Engineer: The antibody Fv covers a largely helical face of an acyl carrier protein from Streptomycetaceae, along with a neighbouring loop and the C-terminal tail.

The target is: MDEEIRQVIAGAPKLRDIVPGLPADADLWDAGMDSVTSVQMMLLLEDHYGVEFPQAVLTRETFTSIRSIGSALAPLLDEQRATPR

The starting heavy and light chains are: VH: DVQLQESGPSLVKPSQTLSLTCSVTGDTRNLNRWSWIRKFPGNRLEYMGYVRLSGGTNYNPSLKSRISITRDTSKNQYYLDLNSVTTEDTATYYCANIANGYWGQGTLVTVSA VL: DIVLTQSPATLSVTPGNSVSLSCRASQSVGLKLHWYQQKSHESPRLLIKYASILQSGIPSRFSGSGSGTDFTLSINSVETEDFGMYFCQQSSGSAYTFGGGTKLEIK

Predicted starting complex, target first:
Amino acid sequence: MDEEIRQVIAGAPKLRDIVPGLPADADLWDAGMDSVTSVQMMLLLEDHYGVEFPQAVLTRETFTSIRSIGSALAPLLDEQRATPR
Amino acid sequence: DVQLQESGPSLVKPSQTLSLTCSVTGDTRNLNRWSWIRKFPGNRLEYMGYVRLSGGTNYNPSLKSRISITRDTSKNQYYLDLNSVTTEDTATYYCANIANGYWGQGTLVTVSA
Amino acid sequence: DIVLTQSPATLSVTPGNSVSLSCRASQSVGLKLHWYQQKSHESPRLLIKYASILQSGIPSRFSGSGSGTDFTLSINSVETEDFGMYFCQQSSGSAYTFGGGTKLEIK
């Protein structure tokens, strides 16, 4: 999951050069992410995984690192895949 | 590679229901929203709606009273029904996964007596 | 509905020159503004999503900018393959909407 997340968020222009080689626990805001880029990252993740982040998880803490993003995604993906058609 | 193809009638009479099928092949993992868009003569594009894999829908309010978008996930097919058509519904109809830029080739539907 | 107004309606350009296409939204769409190219008898082709994210396979001469209500698609050094229709599309409102398009044509 961390590598898939890394590839998705690298689509945001300011993250493209930052996220290769960045540890999954590394703070994205300290590495140079800004508010515009964080929104683009969130939207790219929603598109890729086919989810909508609930308002409760749309926090700076959630988007602090690749790992925290993965932790927020995991329950959303479990719900999506547990409700087949 | 994801491929989408629209199928259905090219001619529909006024007051009838327009029914189209979108057939999808390829790796569709995590592709959750399947949309219908139409292009009118004169190059105006109109979003019609989408269906999620869960069956949840989002419809353009201008069409909400006469549109139905459904799916059969086992066949990887998505369906458009547009009721009570008029000549103003003449358009090229596309199915798409808009978020990921996957579009069918489009199918022209003419509504004419 | 969020109305997207594109200008100009037609833009005539000599290949090699650069152009900018405008899209204005009737209310804020944040970053949820996307750009498509459509050539005759082809399906729409996604160029830019979320204002500025260039899609894979799209030449780097295309770029996008803006947020809120005012957005621009820029094409550096237009090539003959770039002629066609360009649409903006928003995904912020309860229903997605498209702009009326800008026709890019050879001068």

Analyst: Every structure and outcome here is computed, with binding effects estimated from modelled interfaces and never measured. Numbering runs sequentially along each chain. Antibody residues are marked heavy or light, and the rest belong to the target.

Engineer: Light S52, in CDR-L2, hydrogen-bonds to Q40. What does light S52→N do?

Analyst: It ranks higher and becomes the parent sequence. Asparagine keeps the bond, and its longer amide side chain may meet Q40 more comfortably.

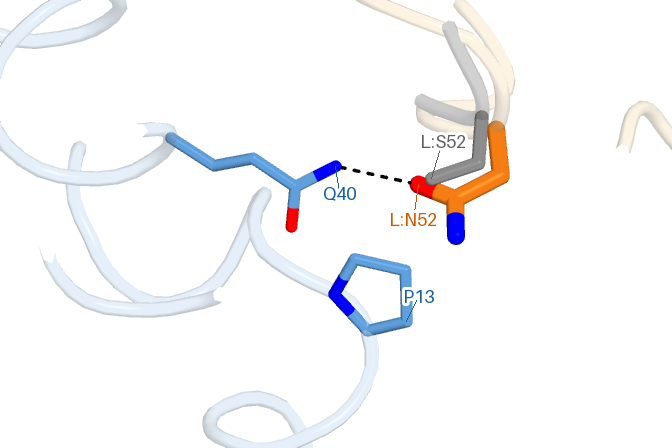
Light S52→N near P13 and Q40, with the old side chain gray, the new one orange and target residues blue. Each close-up shows one of several predicted models, with close polar atoms joined by dashes; the text goes by what most predictions agree on, which may be fewer bonds.

Engineer: What about heavy N30→R/light A51→V? Heavy N30, in CDR-H1, rests against Y49 and bonds backbone to backbone with G50. Light A51 has no steady contact.

Analyst: The predicted effect is positive, and both carry forward. Arginine keeps those contacts and adds a salt bridge to E4, although it approaches the like-charged R81 and heavy N32 loses a bond to the G50 backbone. The bridge is a plausible cause, since valine makes no steady contact, but neither substitution is isolated.

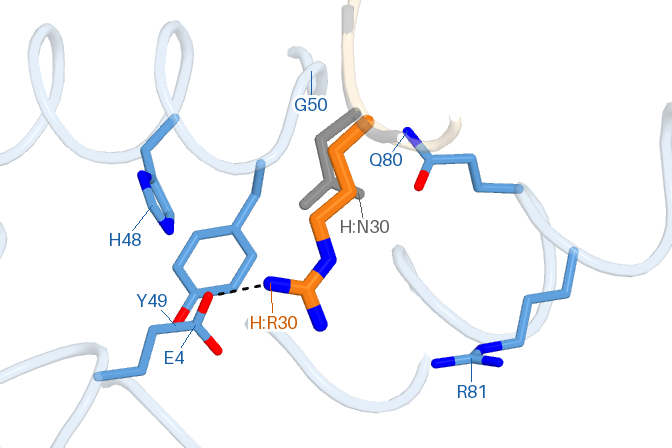
Heavy N30→R with E4, Y49, G50 and R81.

Engineer: Heavy N100, in CDR-H3, bonds to the D47 backbone, and light K32 grazes L43. How does heavy N100→Y/light K32→F fare?

Analyst: It ranks far lower. Tyrosine keeps the bond and phenylalanine settles against L43, but heavy A99 loses contact with D47. The rings may crowd this area, though either could be responsible.

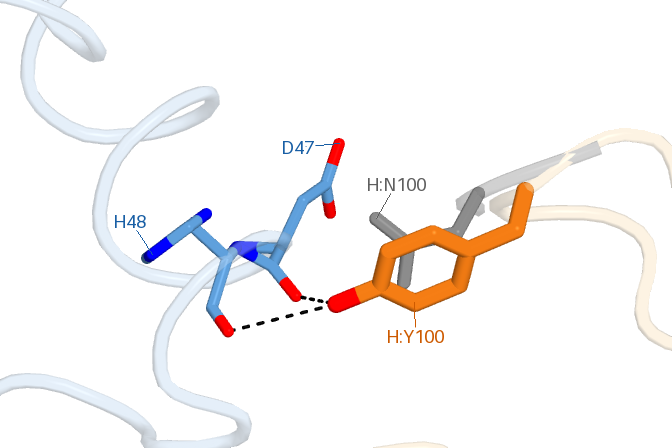
Heavy N100→Y beside D47 and H48.

Engineer: And heavy N32→S/light N52→Y? Heavy N32 touches G50, while light N52 bonds to Q40.

Analyst: This variant is predicted to bind far worse. It has no reliable placement on the target, so contacts cannot explain the drop or divide the blame.

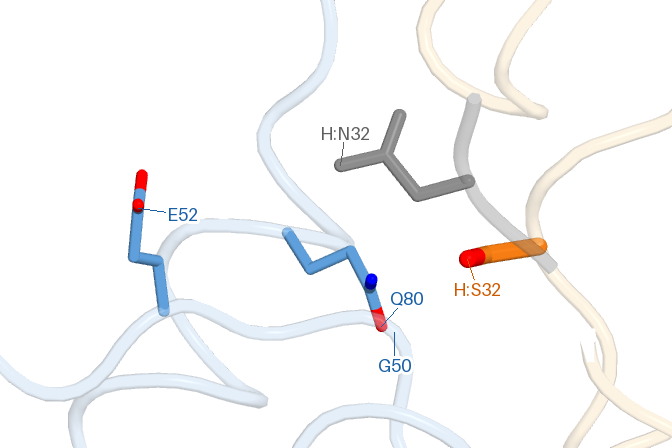
Heavy N32→S with G50, E52 and Q80.

Engineer: In CDR-H2, heavy R52 forms a salt bridge with E52, and heavy L53 has no steady partner. What follows from heavy R52→K/L53→A?

Analyst: The ranking is about the same, and the parent sequence stays. Lysine preserves the bridge and alanine just brushes P84, suggesting that either positive side chain can serve E52.

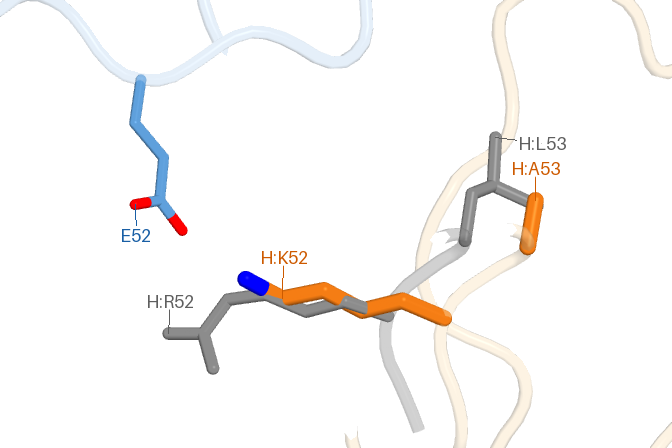
Heavy R52→K/L53→A with the target's E52.

Engineer: Light Y50 lies against L43, L44 and D47, hydrogen-bonds to D47, and bonds to Q40 through backbone. What happens with light Y50→F?

Analyst: The predicted effect is strongly negative. The ring contacts and the Q40 bond survive, but the D47 bond goes. Heavy N100 also loses its D47 backbone bond and light L31 leaves V36, while heavy N32 regains its bond to G50. Only a hydroxyl is removed, so that group probably anchors the ring and helps seat nearby loops.

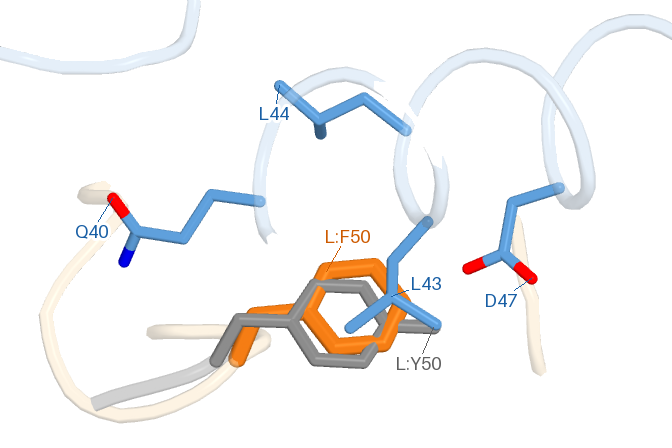
Light Y50→F among Q40, L43, L44 and D47.

Engineer: Consider heavy R30→N/A99→S with light G30→D/N52→S. Heavy R30 bridges to E4, heavy A99 touches D47, light N52 bonds to Q40, and light G30 has no steady contact.

Analyst: That ranks lower. Heavy N30 bonds to Q80 but gives up the E4 bridge. The serines keep their predecessors' contacts, and the aspartate finds no partner. Undoing substitutions from earlier gains probably contributes.

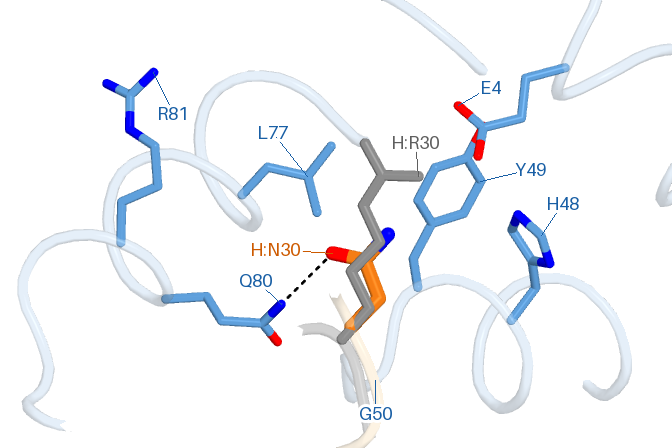
Heavy R30→N with E4, Y49, G50 and Q80.

Engineer: How about heavy L53→A/S54→D/A99→D with light G30→Q? Of these, only heavy A99 has a steady contact, with D47.

Analyst: The variant is predicted to bind better and becomes the parent sequence. Heavy A53 now meets R85, and the unchanged heavy R29 gains bonds to the backbone of Q80, R81 and T83. Heavy D54 and light Q30 make no steady contact, while heavy D99 stays against D47 despite their like charges. A better grip on the tail may outweigh that repulsion, but no single substitution can take the credit.

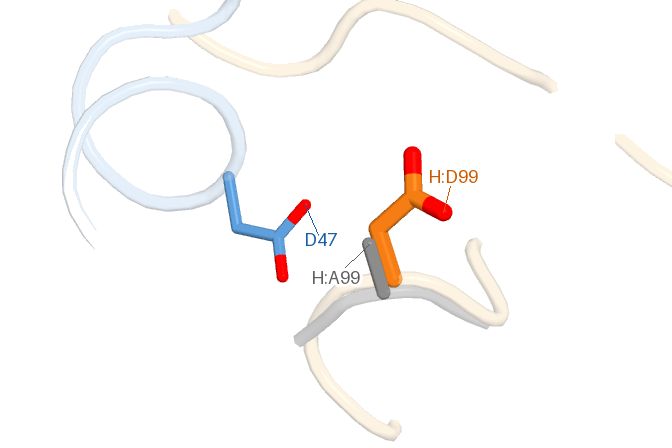
Heavy A99→D beside D47.

Engineer: With heavy A53 against R85 and heavy N100 bonded to the D47 backbone, what does heavy A53→Q/N100→R do?

Analyst: Its predicted effect is negative. Glutamine only skims R85, arginine bonds to the H48 backbone instead, and heavy R29 loses its bonds to Q80, R81 and T83. Either longer side chain might shift the heavy chain and loosen the tail.

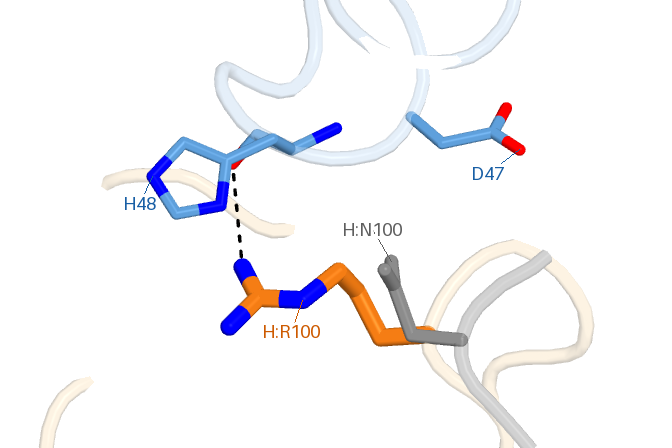
Heavy N100→R near D47 and H48.

Engineer: Take heavy R30→S/D99→I/N100→R with light L31→S. The old heavy residues contact E4, Y49, G50 and D47, and light L31, in CDR-L1, covers V36 and V39.

Analyst: It ranks far lower, with no dependable binding arrangement. Giving up a salt bridge and a hydrophobic contact together could be costly, but the individual effects are unknown.

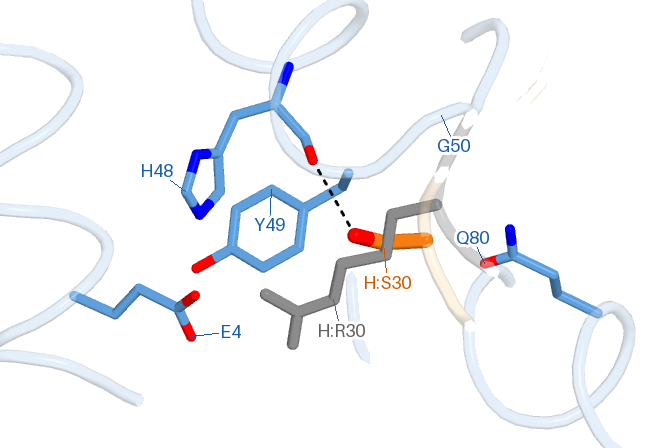
Heavy R30→S with E4, Y49 and G50.

Engineer: What of heavy R29→A/D99→P with light Y50→R/I53→F? Heavy R29 holds the tail, heavy D99 touches D47, and light Y50 and I53 share the helix around Q40 and L44.

Analyst: Predicted binding is far worse, and the model cannot place the variant with confidence. Removing the tail contacts and the tyrosine is a likely burden, though the proline and phenylalanine may also matter.

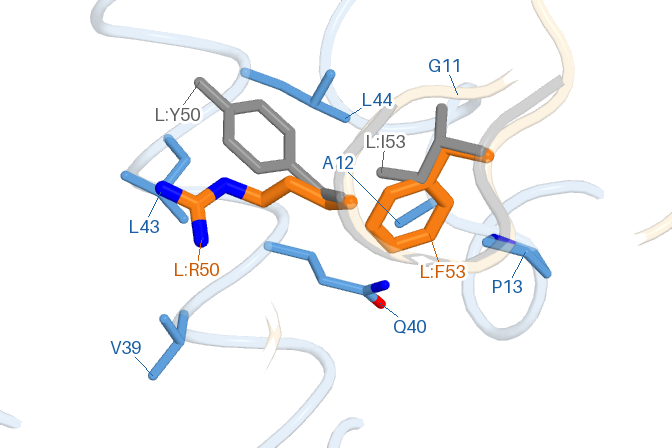
Light Y50→R/I53→F, laid onto the parent sequence's pose, near P13, Q40, L43 and L44.

Engineer: Light L31 sits against V36 and V39. How does light L31→W compare?

Analyst: It ranks lower. Tryptophan touches V36 but loses V39, so leucine's branched shape seems to fit this hydrophobic patch better than a broad ring does.

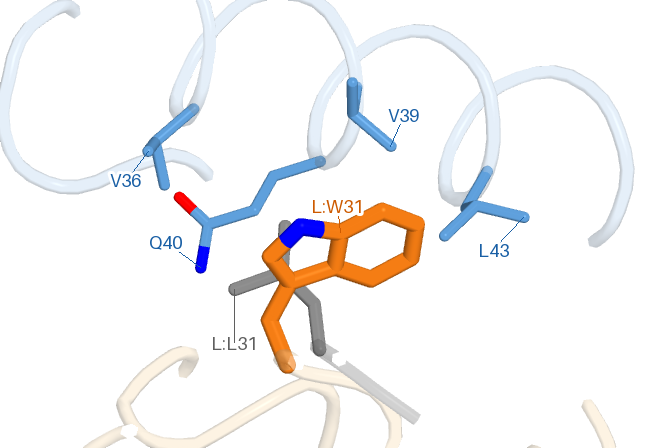
Light L31→W with V36, V39, Q40 and L43.

Engineer: And heavy R29→S/R30→F/N100→K with light N52→M? The arginines engage the tail and E4, heavy N100 bonds to the D47 backbone, and light N52 bonds to Q40 and now also touches P13.

Analyst: The predicted effect is strongly negative, and the docking is too uncertain to read. Polar contacts across the interface are at stake together, which may explain the size of the drop.

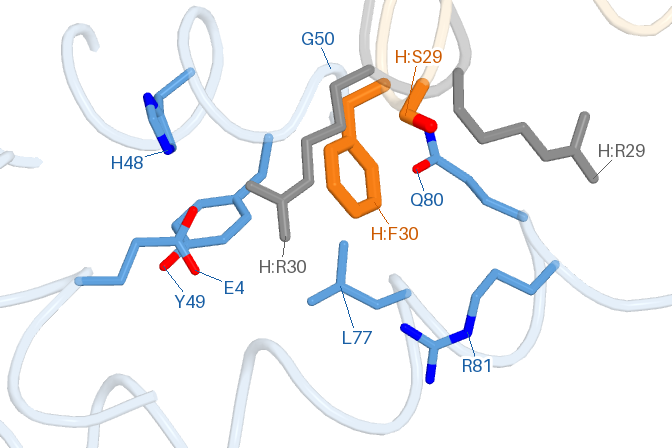
Heavy R29→S/R30→F with E4, Y49, Q80 and R81.

Engineer: Light L31 covers V36 and V39, and light I53 lies against Q40 and L44. What comes of light L31→G/I53→K?

Analyst: It is predicted to bind far worse, with no trustworthy pose. Glycine removes a hydrophobic side chain and lysine would bring charge near L44, and either could unsettle the light chain's fit.

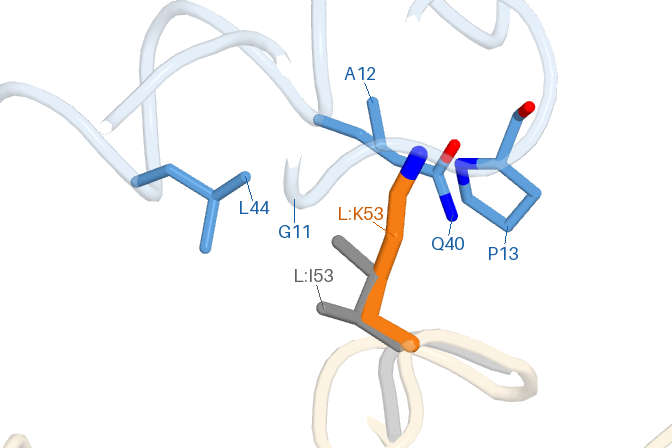
Light I53→K, laid onto the parent sequence's pose, near P13, Q40 and L44.

Engineer: Heavy N32 touches G50 and now hydrogen-bonds to E52. What does heavy N32→Y do?

Analyst: It ranks about level, so the parent sequence is kept. Tyrosine preserves both contacts and also leans on E52. Heavy R71 gains a bond to the R85 backbone, heavy T73 meets P84, and heavy R29 moves clear of the R85 charge, but heavy L31 loses its backbone bond to R85. These changes may roughly cancel.

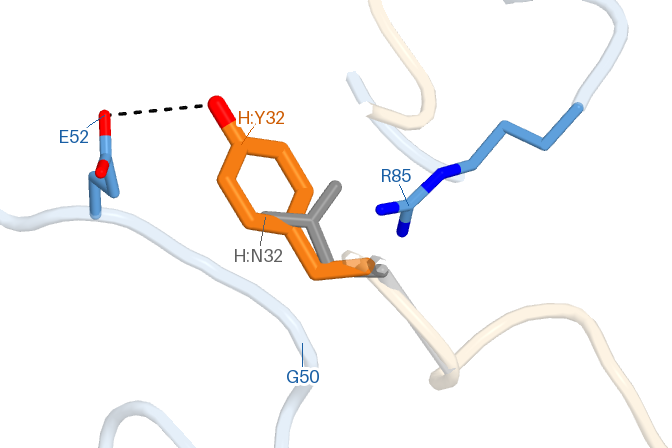
Heavy N32→Y with G50, E52 and R85.

Engineer: Which design comes out best overall?

Analyst: The one carrying heavy N30→R/L53→A/S54→D/A99→D and light G30→Q/A51→V/S52→N. It ranks far higher than the start, and its interface is predicted with confidence.

Its sequences are: VH: DVQLQESGPSLVKPSQTLSLTCSVTGDTRRLNRWSWIRKFPGNRLEYMGYVRADGGTNYNPSLKSRISITRDTSKNQYYLDLNSVTTEDTATYYCANIDNGYWGQGTLVTVSA VL: DIVLTQSPATLSVTPGNSVSLSCRASQSVQLKLHWYQQKSHESPRLLIKYVNILQSGIPSRFSGSGSGTDFTLSINSVETEDFGMYFCQQSSGSAYTFGGGTKLEIK

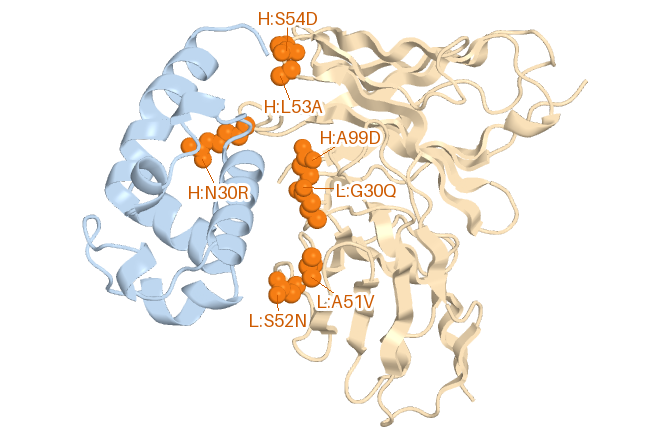
The whole final complex, with the target pale blue, the binder pale orange and side chains that differ from the start as orange spheres.

Engineer: So what does this target want from a binder?

Analyst: Along the helix from V36 to D47, the predictions favor fitted hydrophobic side chains with well-placed polar groups. The clearest preferences, from single substitutions, are tyrosine at light 50 with its hydroxyl on D47, leucine at light 31 over V36 and V39, and asparagine over serine at light 52 beside Q40. Light I53 covers L44, light K49 pairs with D47, and heavy N100 bonds to the D47 backbone.

Elsewhere they favor positive side chains: heavy R30 for E4, heavy R33 for E52, and heavy R29 along the tail's backbone, with a small residue at heavy 53 beside R85. That evidence is less direct, coming from modelled contacts and combined substitutions. Heavy 32 accepts asparagine or tyrosine.

The predictions argue against removing the light Y50 hydroxyl, putting tryptophan at light 31, or replacing several contact residues at once. Larger side chains at heavy 100 also look unfavorable, though they only appear alongside other substitutions.